# Designing an antibody against SdhE

The target is the FAD assembly factor SdhE from Alphaproteobacteria: MTSEKLSNRARRLIYQASYTGMKETDLLLGHFAKVHLPDLNDNELDDFEALLKVGDPIIYAWVMEKEPVPMHYNTRVFQLIKKFKKI

The starting binder is an antibody Fv, numbered sequentially along each chain: VH: QVQLVESGGGVVQPGRSLRLSCAASGFTFSSYDMHWVRQAPGKGLEWVAVMARKHDIIDYVDSVKGRFTISRDNSKNTLYLQMNRLRAEDTAVYYCARFSKYDDDSSGYIYYEGLDVWGQGTTVTVSS VL: DIQMTQSPSSLSASVGDRVTITCRASQGIKNKLGWYQQKPGKAPKRLIYAASSLSSGVPSRFSGSGSGTEFTLTISSVQPEDFVTYYCLQYWALPFTFGGGTKVEIK

Modelled complex:
Amino acid sequence: MTSEKLSNRARRLIYQASYTGMKETDLLLGHFAKVHLPDLNDNELDDFEALLKVGDPIIYAWVMEKEPVPMHYNTRVFQLIKKFKKI
Amino acid sequence: QVQLVESGGGVVQPGRSLRLSCAASGFTFSSYDMHWVRQAPGKGLEWVAVMARKHDIIDYVDSVKGRFTISRDNSKNTLYLQMNRLRAEDTAVYYCARFSKYDDDSSGYIYYEGLDVWGQGTTVTVSS
Amino acid sequence: DIQMTQSPSSLSASVGDRVTITCRASQGIKNKLGWYQQKPGKAPKRLIYAASSLSSGVPSRFSGSGSGTEFTLTISSVQPEDFVTYYCLQYWALPFTFGGGTKVEIK
């Protein structure tokens, strides 16, 4: 997948997701972003961006099911991330 | 000594091209994201472009997209900026800068520290 | 794009004064904020990273604070070499953006 097929917003979110701090979350979200962001609509991109703002330790705890995800963050994008992690 | 040295600036007419180089030494160049930042005379700093090492992400400020191309040659420890169709508003000192990180294996975190190493800059003047 | 509003654009101070410079981000950037000093004709030099961490070799009179959207650079007792220009930089999201700068001038 090349950068020429990505919108500016998707490309910039992929970069941001890859450098959030926690190694495991960076790899997961960075790889997820490359695969899925090109096909997300604007509302779904909003949901992904909101997850990045939450913080890596918190996202990691939700994805690994160590803590329940709040309803506000239990979006289609979050469920896709959980499925992507299991692969 | 960690060092970045830019070159390739000059005086050119609008519509012409220049290629800037940034020679890196004293660190493992291939392990770092590299950025270009510019500063017009008497003005503030403006981010121009990034070349990420890990994810092959390339991005530009909107005003130069389609005209500027960032690239790197890891075998020469050199970052490049090809600037085509130059305009008067591209007149600036161009800096290359390294996006720093600290890998803390014991914590599982990588700490990102902003643009920690800058070159001295190279001046591009676009005028008739 | 995340706008960084830096204030004031200039200020006058005497040696020994306490100087405070602020940056406000148009959206939350966590602690991904750096402060840079630039002397005339020179490249910027990083003073502060991660909003509050002092870069190696930077005098302890410099400090940073804040998180989210409001950030402050403080010089506790300004010295003659500090009468130069300062910029904040957000590195939370591309495009990275700088504040407009603050020129600190001798009174």

The site combines a helical stretch of the target, carrying R11, R12, I14 and Y15, with the loop from Y19 to M22, the adjoining K23 and a patch around K53. Heavy-chain CDR-H2 lies against the helix, CDR-H3 follows the loop, and the light chain reaches from the target's R12 to K53. Every structure and binding effect described here is computed, not measured. Each variant is built on the best design so far, the current lead, and compared with it.

1. Heavy-chain D103Y with light-chain F96K makes predicted binding much weaker. D103 forms a salt bridge with the target's K23, which tyrosine cannot replace, and F96K puts a charge at the edge of the target's Y15. The variant has no reliable pose, so its contacts are unknown.

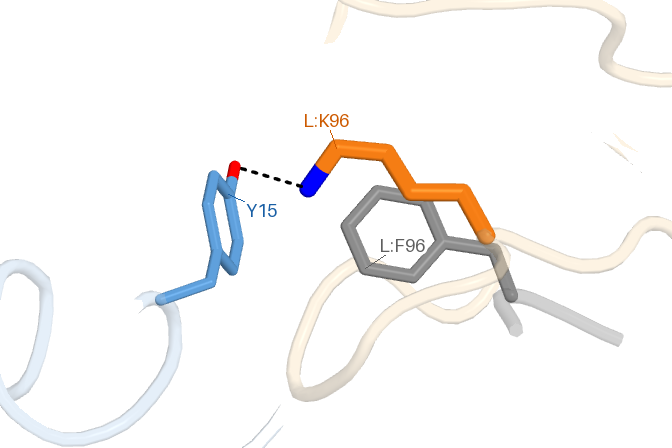
Light-chain F96K near the target's Y15, with the old side chain in gray, the new one in orange and target residues in blue. Each close-up shows one of several predicted models, with close polar atoms joined by dashes; the description keeps to bonds found in a majority of the models.

2. With heavy-chain D33E and D103S and light-chain L94T, predicted affinity is far lower. D33 hydrogen-bonds to the target's Y15 and Y19, D103 pairs with K23, and L94 rests against R12 and Y15. A longer acid, a missing charge and a smaller nonpolar surface could each matter, but no dependable complex emerges to distinguish them.

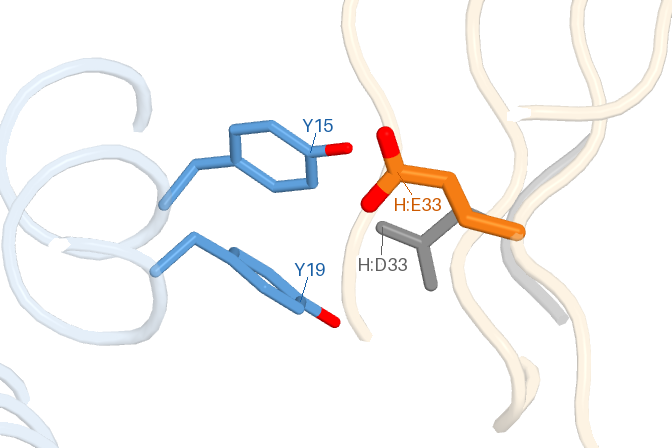
Heavy-chain D33E beside the target's Y15 and Y19, with the variant laid onto the earlier pose.

3. Heavy-chain D33T, I58A and Y109L, together with light-chain G28L, are expected to reduce affinity sharply. The model cannot place this variant with confidence. I58 and G28 have little or no target contact, so likelier causes are the loss of the D33 carboxylate or of the Y109 ring, which covers the target's G21 and M22.

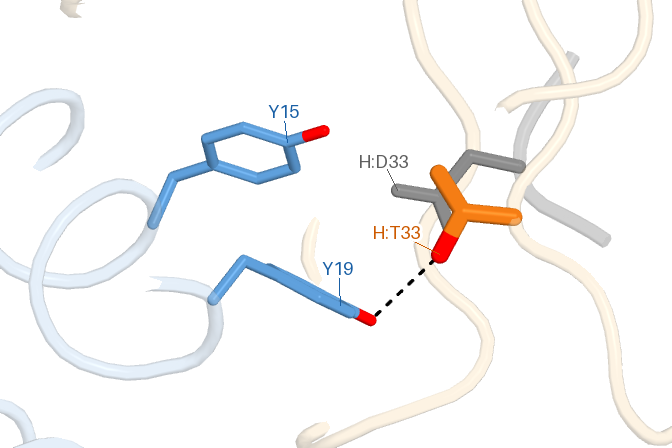
Heavy-chain D33T with the target's Y15 and Y19.

4. The modelled interaction gets stronger with heavy-chain G108T and light-chain F96Y. T108 keeps the backbone hydrogen bond to the target's K23 and adds packing against M22, while Y96, like F96, only grazes Y15. Heavy-chain D104 and S107 gain backbone hydrogen bonds to K23, although A52 loses its packing on Y15. Threonine may steady CDR-H3, but the credit belongs to the pair, and both carry forward.

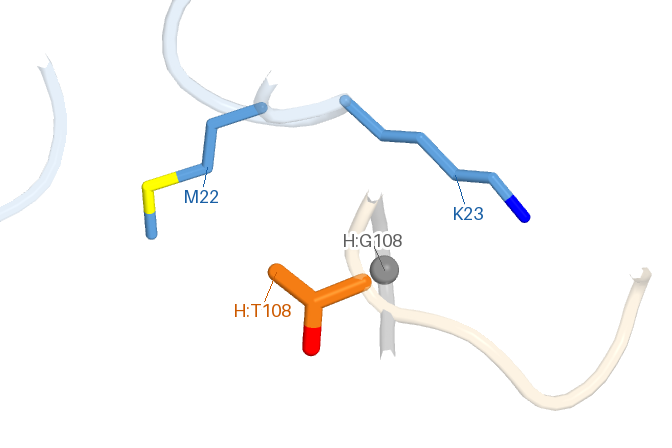
Heavy-chain G108T with the target's M22 and K23.

5. Heavy-chain I57Y and T108L plus light-chain P95W give weaker predicted binding. Y57 gains a hydrogen bond to the target's R11 backbone but gives up I14, and L108 keeps the K23 bond without packing on M22. W95 scarcely reaches R12, where proline fitted closely, and heavy-chain D59 loses its salt bridge to that arginine. The larger rings may disturb the fit along the helix.

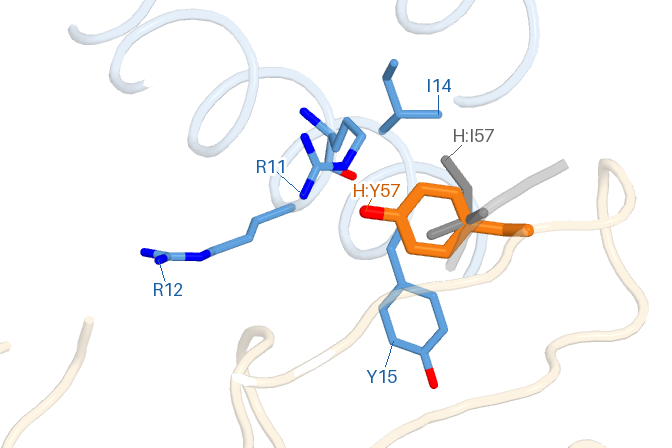
Heavy-chain I57Y with the target's R11, R12, I14 and Y15.

6. Heavy-chain K54V alone raises predicted affinity. The lysine has no persistent contact, whereas valine packs against the target's S18 and Y19, plausibly because a compact nonpolar group suits that uncharged surface. Neighbouring heavy-chain H55 gains packing on I14 and a hydrogen bond to the G30 backbone. Around Y15, heavy-chain A52 regains contact while D33 and V50 lose theirs. This variant becomes the current lead.

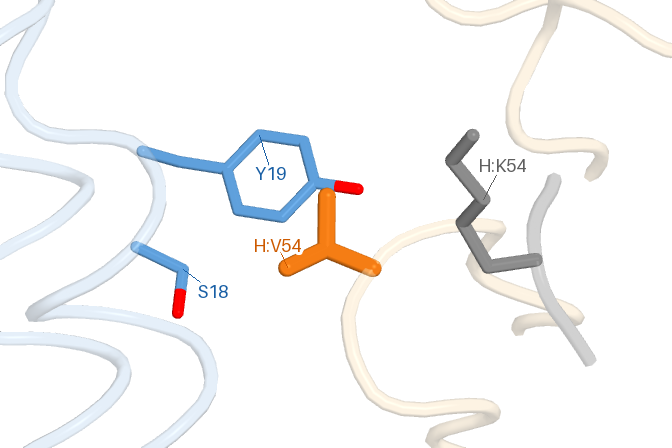
Heavy-chain K54V with the target's S18 and Y19, the old binder laid onto the new pose.

7. Combining heavy-chain I57Y, F99L and Y109F makes the modelled interaction much weaker. I57 sits against the target's R11, I14 and Y15, F99 brushes Y15, and Y109 covers G21 and M22. No trustworthy pose remains. I57Y has now appeared in two setbacks, though never alone.

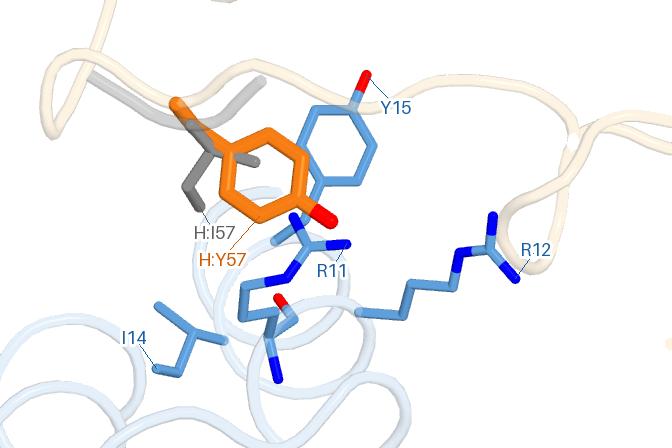
Heavy-chain I57Y with the target's R11, R12, I14 and Y15.

8. For heavy-chain V50Y, H55Q and I57Y with light-chain Q27E, predicted binding is far weaker. Glutamate might complement the target's K53, which Q27 hydrogen-bonds. However, the variant also brings bulky rings near Y15 and removes the H55 ring from I14, G30, H31 and K34. Crowding is a possibility that the uncertain structure cannot confirm.

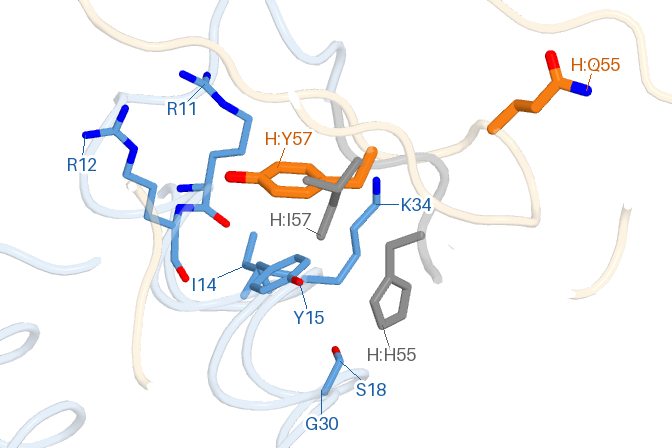
Heavy-chain I57Y and H55Q, laid onto the earlier pose, with target residues including I14, Y15, S18 and K34.

9. Heavy-chain Y112F is expected to reduce affinity. Without the hydroxyl, the ring still meets the target's Y19 but leaves G21. Heavy-chain D33 and V50 return to Y15, while V54 loses S18 and H55 loses its I14 packing and G30 hydrogen bond. This reverses much of the shift seen with K54V, suggesting that the hydroxyl helps position the binder.

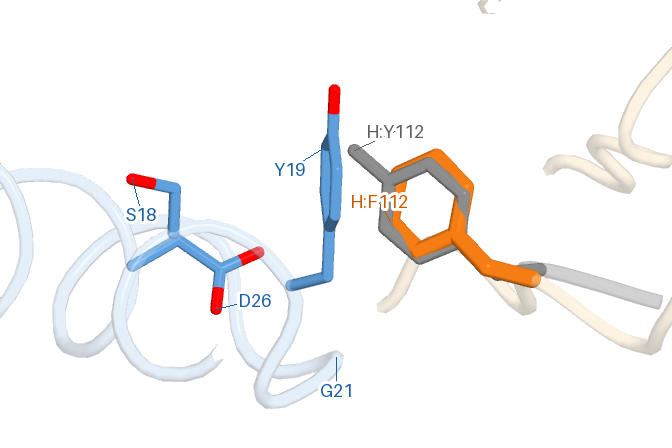
Heavy-chain Y112F with the target's S18, Y19, G21 and D26.

10. Predicted affinity drops steeply with heavy-chain Y109F and light-chain L94D, and the binding mode is unresolved. The first removes a hydroxyl from the ring over the target's G21 and M22. The second puts an acid where leucine lies against R12 and Y15. Despite the nearby arginine, burying that charge could be costly.

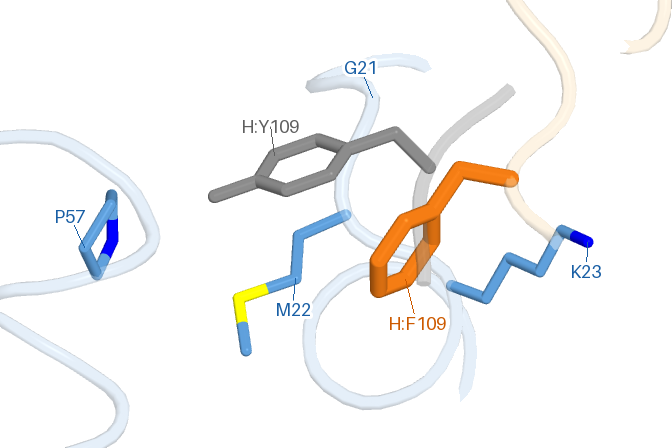
Heavy-chain Y109F, laid onto the earlier pose, with the target's G21, M22, K23 and P57.

11. Heavy-chain T108G and light-chain K30N leave the modelled interaction far weaker, with no convincing pose. Glycine can still make the backbone bond to the target's K23, as in the starting design, but may loosen the loop. Asparagine may be too short to replace K30, which lies along the target's K53 and hydrogen-bonds to the backbone of K53 and V54.

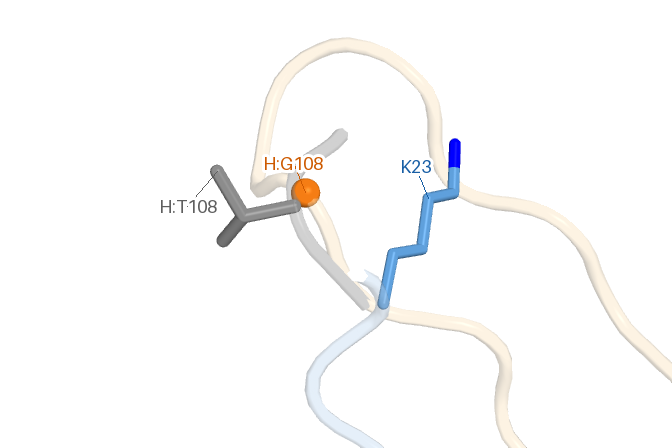
Heavy-chain T108G with the target's K23.

12. Heavy-chain R53T, H55F and Y109W are expected to enhance affinity. F55 keeps the packing against the target's I14, G30, H31 and K34, though it loses the hydrogen bonds to S18 and G30. W109 still covers G21 and M22 and now reaches P57, while position 53 remains marginal to Y19. Broader nonpolar contact is a plausible explanation, and all three join the current lead.

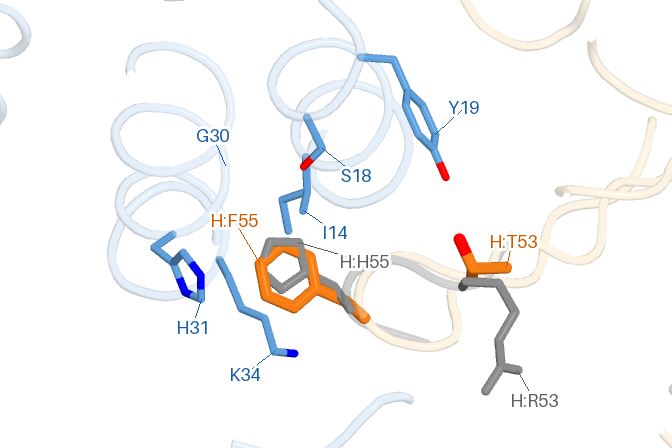
Heavy-chain H55F and R53T with the target's I14, S18, Y19, G30, H31 and K34.

13. With heavy-chain H35V, F55D and T108R, predicted binding is much weaker. D55 forms a salt bridge with the target's K34, and R108 forms one with E24 while packing on M22. Yet D55 abandons I14, G30 and H31, V35 loses a faint Y15 contact, and heavy-chain V54 and I57 lose S18 and R11 respectively. The new charge pairs apparently cannot repay the lost packing.

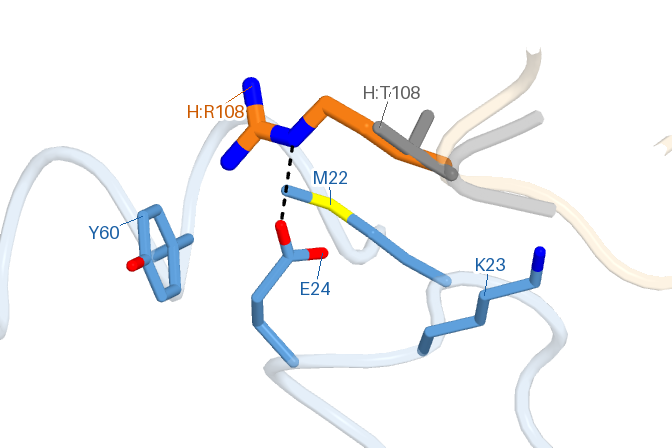
Heavy-chain T108R with the target's M22, K23, E24 and Y60.

14. Heavy-chain D33N, F55L and Y112M give far lower predicted affinity. D33 and Y112 both engage the target's Y19, and F55 fills the surface between I14 and K34. Leucine and methionine remain nonpolar but lack flat rings, and asparagine lacks the charge. With no credible pose, these effects cannot be separated.

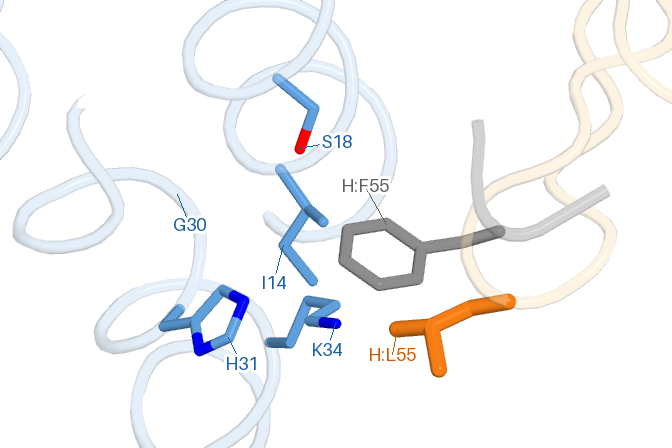
Heavy-chain F55L with the target's I14, S18, G30, H31 and K34.

15. Heavy-chain F99Y, D105S and S106L with light-chain A51I strengthen the modelled interaction. Y99 packs against the target's Y19, where F99 only skimmed Y15. Position 105 stays peripheral to K23, and positions 106 and 51 make no lasting contact. Heavy-chain Y112 regains G21, light-chain K32 hydrogen-bonds to the T20 backbone, and light-chain W92 trades K53 for T20. A closer fit around the target loop may explain the gain, and all four are kept.

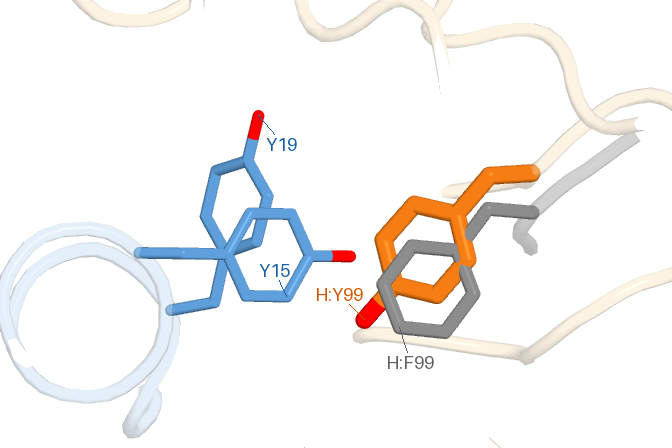
Heavy-chain F99Y with the target's Y15 and Y19.

16. Heavy-chain F55T makes predicted binding much weaker. Threonine gains a backbone hydrogen bond with the target's K34 but loses the packing across I14, G30, H31 and K34. As the only substitution, it is the clearest evidence that this surface suits a large ring, consistent with the variants carrying glutamine, aspartate or leucine here.

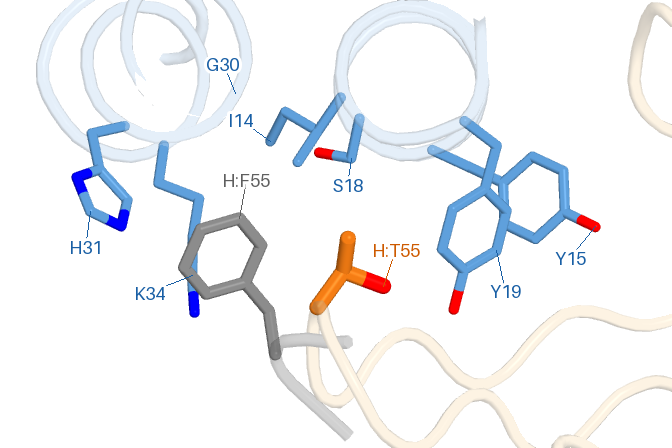
Heavy-chain F55T with target residues including I14, G30, H31 and K34.

The best design overall is variant 15: VH: QVQLVESGGGVVQPGRSLRLSCAASGFTFSSYDMHWVRQAPGKGLEWVAVMATVFDIIDYVDSVKGRFTISRDNSKNTLYLQMNRLRAEDTAVYYCARYSKYDDSLSTWIYYEGLDVWGQGTTVTVSS VL: DIQMTQSPSSLSASVGDRVTITCRASQGIKNKLGWYQQKPGKAPKRLIYAISSLSSGVPSRFSGSGSGTEFTLTISSVQPEDFVTYYCLQYWALPYTFGGGTKVEIK

It carries heavy-chain R53T, K54V, H55F, F99Y, D105S, S106L, G108T and Y109W, and light-chain A51I and F96Y. Its predicted binding is far stronger than that of the starting design, and its interface is modelled with confidence.

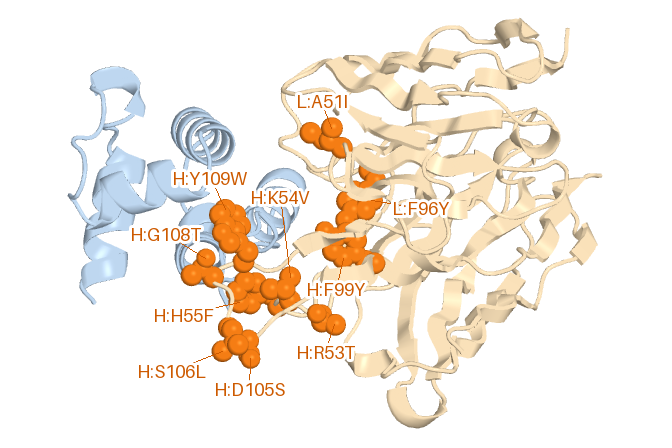
The final complex, with the target in pale blue, the binder in pale orange and side chains that differ from the start as orange spheres.

The predictions favor a binder that covers both the SdhE helix and the adjoining loop. The best-supported choices are in the heavy chain: a compact nonpolar residue at 54 against the target's S18 and Y19, an aromatic ring at 55 against I14, G30, H31 and K34, and tyrosine at 112 beside Y19 and G21. Heavy-chain Y99, T108 and W109 also appear to suit the target loop, as light-chain Y96 does Y15, although each arrived with other substitutions.

The favored design retains heavy-chain D33 at the target's Y19, acids at heavy-chain 59 and 62 for the R11 and R12 patch, and heavy-chain D103 and the CDR-H3 backbone at K23. Nonpolar packing comes from heavy-chain I57 and light-chain W92, L94 and P95, while light-chain K30 reaches the backbone around the target's K53. The predictions argue against shrinking heavy-chain 55 or removing the hydroxyl at 112 and, less directly, against replacing D33, adding bulk at heavy-chain 57 or trading broad packing for an isolated polar contact.